# Shaping a nanobody against a Bacteroidota T9SS protein

The target is a T9SS type A sorting domain-containing protein from Bacteroidota, or possibly one domain of it: MFAKTKTTTFIDNLTVEVDDIVPSPLHVVLLSEDGKICCKTQKLISTASTSFCIEGLSELPYGVYTLQCIQGDEMVECKAVKRV

The starting binder is a nanobody: EVQLVESGGGLVQPGGSLRLSCAASGSIGDDNLWAWYRQAPGKGRELVAGINSKGRTKYADSVKGRFTISRDNAKNTLYLQMNSLRPEDTAVYYCAFYNFGYGSDDVNLYWGQGTLVTVSS

Predicted structure:
């Protein structure tokens, strides 16, 4: 299972691309550099859905964040940089 | 609610070994993921190793072949065996536990307080 951000920087939103479709929900957690949860959500990925957007990120301080994608018992991480 | 307590950190010479432990108490679901993270001074927290409920492991490239993650489900305890330690492994090591619940906001992430590992001659 693979998921990643479409870009490595963001302002207001992050687009997540999903390479694998399974019936389990995809859990997404955005962490600050210190491990604090900034955002979490979940999506049920269907056969036609290959990406989705995490919105509501405009108020985050700029800096480096970690996006964690969890599906079933598997996890992947991407770094993302919040810019102005 | 889950509480995590790390132990086993300390000062060790380059090439040495340490074993970290993380004991969990509280509600442990059937589907879960354990991980070790580390944070060096002035840097962000990075994944070191993970292990899922089926025993599948994942390692950062920088620790492959030197570190081994394991879990003891009877004791609800996570371990990290660290061999061939290097100065760049110096960090606070954090235990992380992901508990998968039911419903729309059903991933819970718990952190321990951290245990310091210093690799220095």

The site spans the target's strands and nearby loops. It offers nonpolar side chains (L31, I37, I70, M75), polar ones (H27, Q42, Q68) and several acids (E33, D34, D73, E74, E77). The nanobody meets it with all three CDR loops and part of its framework. Numbering runs sequentially along each chain and follows no antibody scheme.

All structures and binding outcomes here are computed, and none is measured. Each step alters the template, meaning the best nanobody so far, and its changes are dropped unless they improve the prediction.

## 1. What do R56F and D105T do together?

R56 in CDR2 lies against the target's E74 and forms a salt bridge with it, while D105 in CDR3 only grazes target Q42. The pair is predicted to bind far worse, and no reliable pose emerges. Losing the salt bridge is a plausible cause, though the two changes cannot be separated.

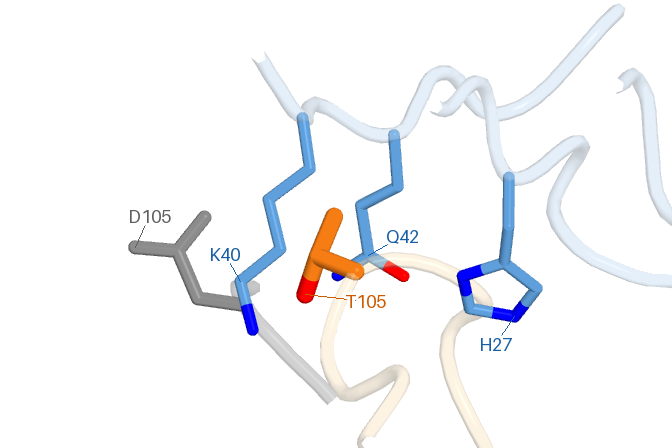
D105T laid onto the template's pose, with the old side chain gray, the new one orange and target H27, K40 and Q42 blue. Each close-up shows one of several predicted models, with close polar atoms joined by dashes; the discussion ignores those that don't recur across predictions.

## 2. How about D106Y with N108S?

Both CDR3 residues sit at the fringe, D106 brushing the target's H27 and Q42, and N108 its K40. The predicted effect is negative. The variant's placement is uncertain, and such light contacts do not explain the loss.

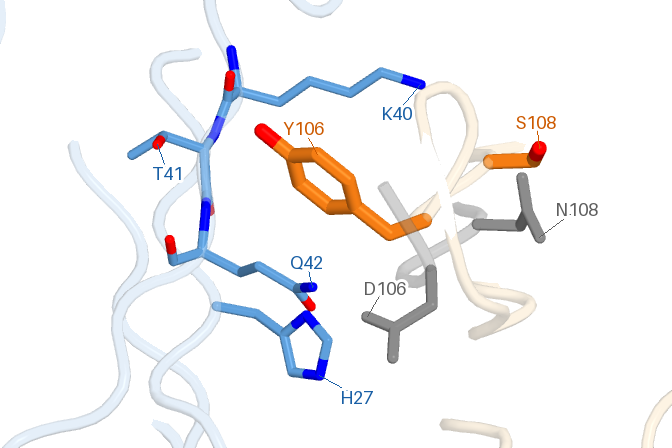
D106Y and N108S with target H27, K40, T41 and Q42.

## 3. What happens with L33H?

L33 in CDR1 rests on the target's M75. Histidine here makes a much poorer predicted binder, with no dependable pose. A polar ring probably suits the greasy methionine less well than an aliphatic side chain does.

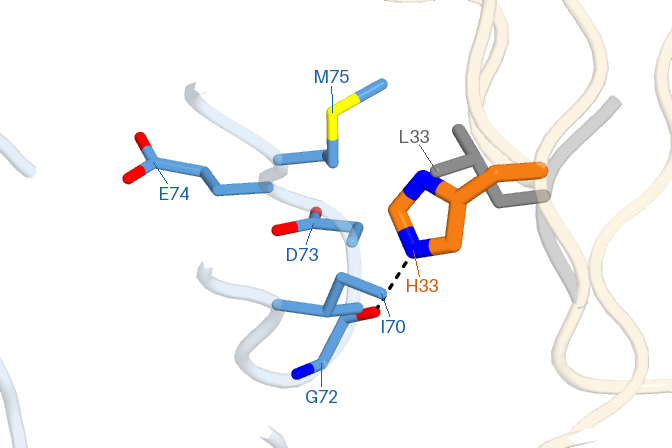
L33H with target I70 and G72 through M75.

## 4. And with L33P?

The same leucine, with its contact on target M75, now becomes proline. This is expected to reduce affinity. The new contacts are unclear, but proline has less reach and restricts the backbone, and either could disturb the packing.

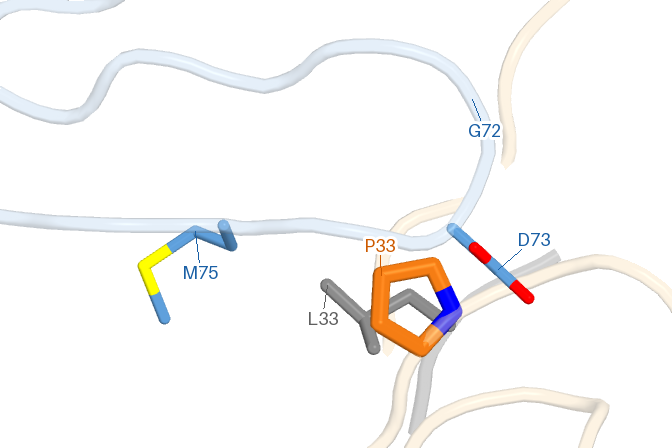
L33P with target G72, D73 and M75.

## 5. How does D106W fare?

D106 in CDR3 just skims the target's H27 and Q42. With tryptophan, the nanobody is predicted to bind worse and cannot be placed reliably. Both aromatic replacements here accompany a loss, so the loop may prefer something small or charged.

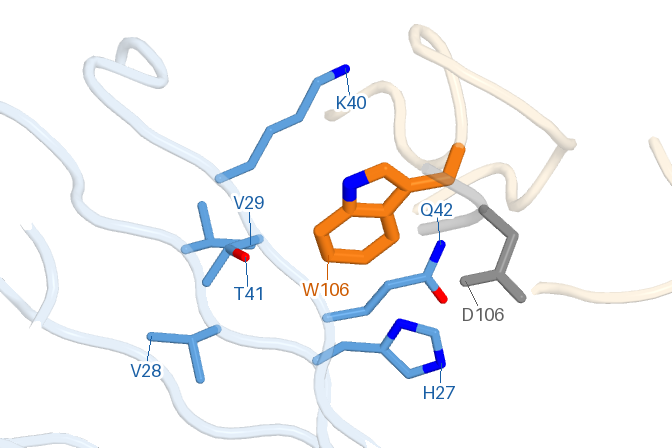
D106W with target H27 through V29 and K40 through Q42.

## 6. What does F100Y do?

F100 in CDR3 sits against the target's I70, G72 and D73. Tyrosine adds a hydroxyl, and the predicted effect is negative. Without a trustworthy pose, one guess is that a polar tip fits poorly where the ring meets the target.

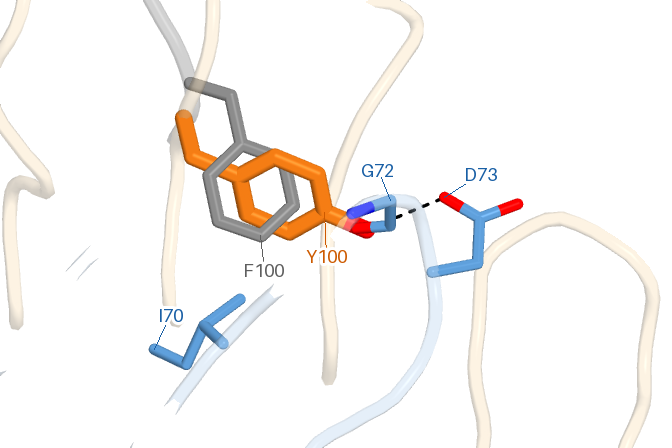
F100Y with target I70, G72 and D73.

## 7. What comes of V107L?

V107 in CDR3 leans on the target's H27, and its backbone hydrogen-bonds to target K40. The variant is predicted to bind better and becomes the template. Leucine keeps both contacts and also reaches target I70, so its extra carbon seems to extend the nonpolar packing at little cost.

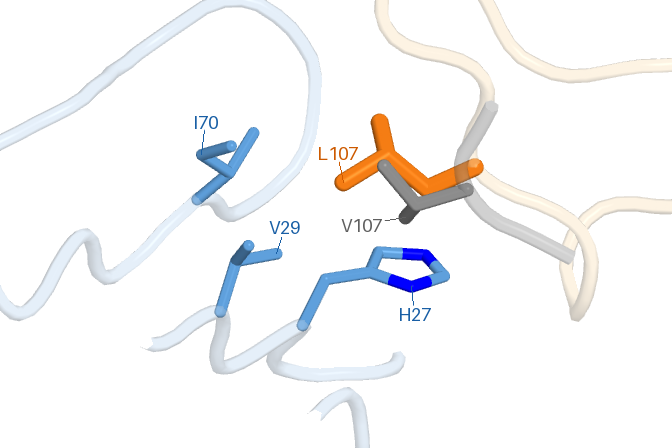
V107L with target H27, V29 and I70.

## 8. What is the effect of K58M?

K58 in CDR2 donates a hydrogen bond to the backbone of the target's M75. Methionine is expected to reduce affinity sharply, and it leaves the pose unresolved. It has a similar reach but lacks the amino group, which suggests that lysine's charged tip matters.

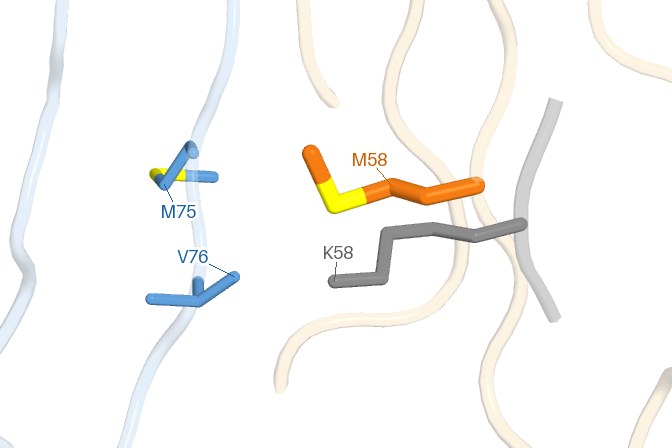
K58M with target M75 and V76.

## 9. Where does S53Q lead?

In the template, S53 in CDR2 hydrogen-bonds to the target's D73 through both backbone and side chain. The predicted effect is strongly negative. No clear pose results, but glutamine may be too long to keep this close arrangement.

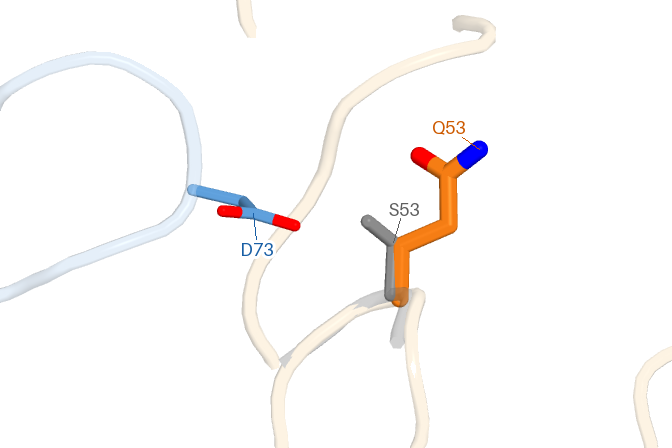
S53Q laid onto the template's pose, with target D73.

## 10. What about K58I?

This step returns to the lysine that bonds to the backbone of target M75. The variant is a far poorer predicted binder, of uncertain geometry. Like methionine, isoleucine has no side-chain donor, strengthening the case that this position needs one.

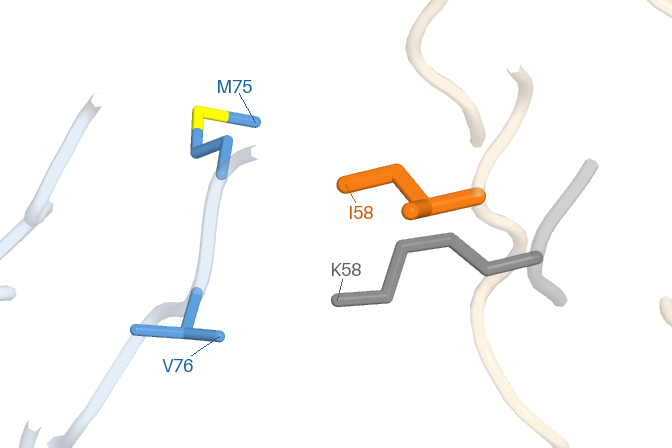
K58I with target M75 and V76.

## 11. How does the design respond to Y98A?

Y98 in CDR3 hydrogen-bonds to the target's Q68 and nestles against its Q68, I70 and M75. With alanine, the design is predicted to bind much worse. There is no settled pose to inspect, but a methyl group presumably replaces neither the ring's packing nor the hydroxyl's bond.

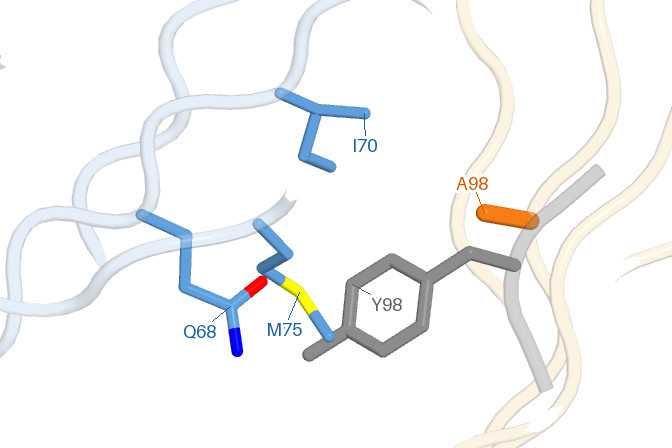
Y98A with target Q68, I70 and M75.

## 12. What follows from R56T and S104N?

The binder's R56 packs and pairs charges with target E74, while S104 in CDR3 now has only glancing contact with target Q42. Together the changes are expected to reduce affinity greatly, and the pose is doubtful. Both variants lacking R56 fare badly, which points toward the salt bridge, although neither isolates it.

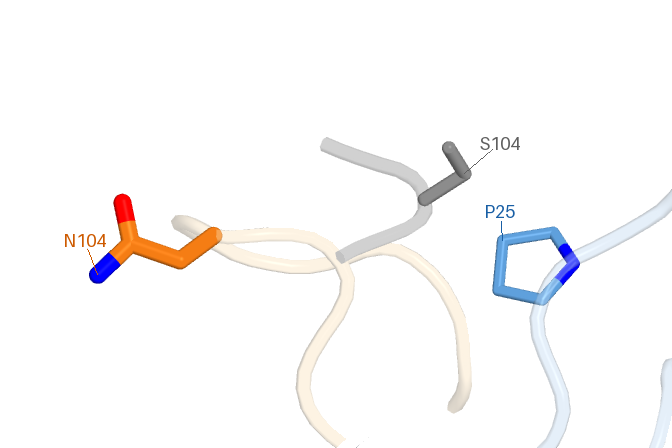
S104N laid onto the template's pose, with target P25.

## 13. How does Y98R compare?

Arginine replaces the tyrosine that bonds to target Q68 and covers target I70 and M75. The result is a poorer predicted binder whose contacts cannot be assigned. Arginine's length and hydrogen-bond donors might explain why it costs less than alanine, but they apparently do not make up for the ring.

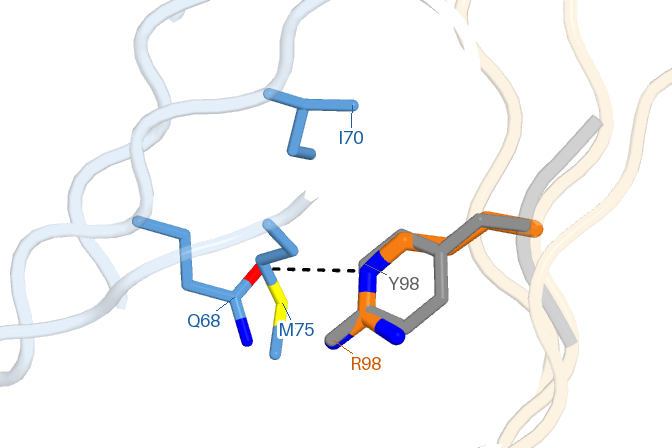
Y98R with target Q68, I70 and M75.

## 14. What does L33I do?

The CDR1 leucine on the target's M75 becomes its isomer, branched closer to the backbone. The predicted effect is strongly positive, and L33I joins V107L in the template.

I33 touches target D73 and E74 as well as M75. Nearby, the binder's D31 gains contact with target G72, and its N52 gains a hydrogen bond to the backbone of target D73. Unlike histidine or proline, isoleucine seems to preserve the nonpolar contact while seating CDR1 and CDR2 more snugly on this loop.

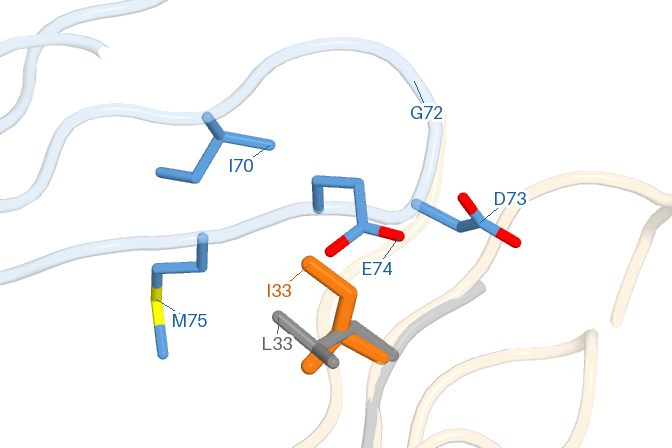
L33I with target I70 and G72 through M75.

## 15. What happens with F100I?

In the current template, F100 lies against the target's H27 and G72. Isoleucine is predicted to bind about equally well, so the template stands. I100 contacts target I70 instead, apparently trading one patch of packing for another of similar worth.

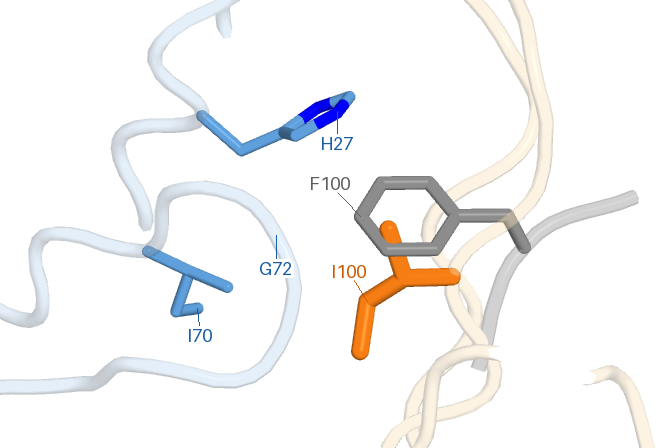
F100I with target H27, I70 and G72.

## 16. How does N52L fare?

N52 in CDR2 touches the target's D73 and hydrogen-bonds to both that residue's backbone and target E74. Leucine is expected to reduce affinity.

L52 packs against target D73, E74 and M75 but makes neither bond. Contacts around target D73 also shift: the binder's K54 and R56 gain backbone hydrogen bonds to it, while I33 loses touch with it. Binder D31 leaves target G72 too. The new contacts probably do not repay the loss of asparagine's polar fit.

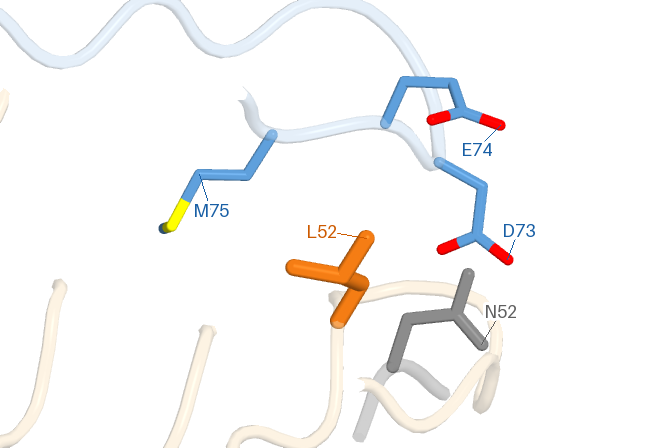
N52L with target D73, E74 and M75.

## 17. What comes of G29S?

G29 in CDR1 has no consistent contact with the target. The predicted effect is about neutral, and the change is dropped. Serine also stays clear, which likely explains the result, although the binder's D31 picks up contact with target D73.

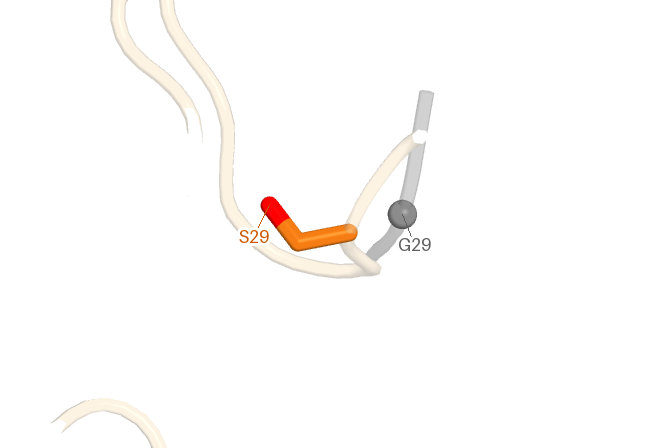
G29S, with no target residue near enough to draw.

## 18. What do F100I and D105G do together?

In CDR3, F100 rests on the target's H27 and G72, while D105 grazes its P25, H27 and Q42. This pair is predicted to bind better and becomes the template.

I100 lies against target H27, G105 only brushes target H27 and Q42, and the binder's Y98 loses contact with target I70. These contacts do not explain the gain. Since F100I alone is neutral on the same template, D105G appears to contribute, by itself or together with it. Glycine may let the loop relax, or removing a negative charge may help near an acidic site.

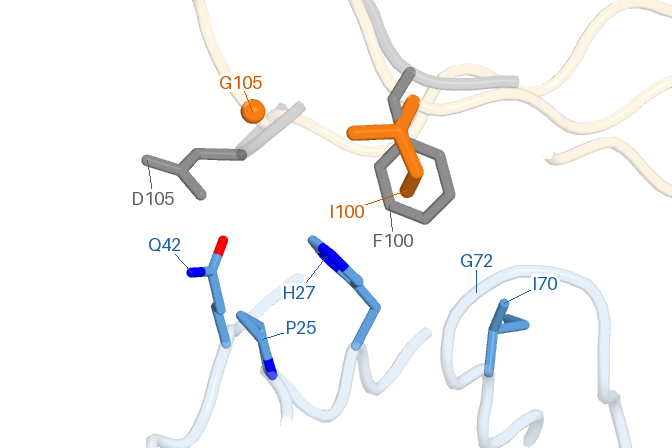
F100I and D105G with target P25, H27, Q42, I70 and G72.

## The resulting design

The best design carries L33I, F100I, D105G and V107L: EVQLVESGGGLVQPGGSLRLSCAASGSIGDDNIWAWYRQAPGKGRELVAGINSKGRTKYADSVKGRFTISRDNAKNTLYLQMNSLRPEDTAVYYCAFYNIGYGSGDLNLYWGQGTLVTVSS

It is predicted to bind far better than the starting nanobody, and its interface is modelled with confidence.

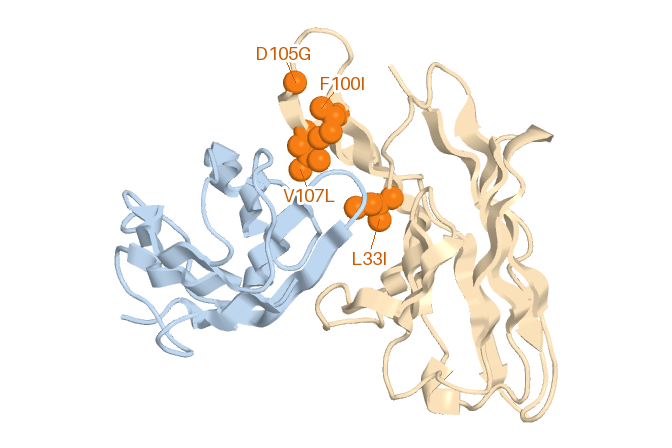
The whole final complex, with the target pale blue, the binder pale orange and side chains that differ from the start as orange spheres.

## What this target wants

The predictions favor aliphatic side chains of the right shape: isoleucine at binder position 33 against target D73 through M75, and leucine at 107 spanning target H27 and I70. Position 98 does best as tyrosine, which offers target Q68 both packing and a hydrogen bond. Position 100 accepts phenylalanine or isoleucine, with the best result coming from isoleucine alongside glycine at 105.

In CDR2, the predictions favor polar and positive side chains. N52 and S53 hydrogen-bond to the target's acidic D73 and E74 stretch, K54 and R56 form salt bridges with it, and K58 bonds to the backbone of target M75.

Other modelled contacts go untested. The binder's Y37 bonds to target Q68 and E77, its Q39, R45 and W111 hold the target's loop from E33 to G35, and its L109 covers target L31 and I37.

The predictions argue against making positions 52 or 58 nonpolar, lengthening 53 to glutamine, putting histidine or proline at 33, stripping the ring from 98, using tyrosine at 100 or placing a bulky aromatic at 106. Replacing R56 is probably best avoided too.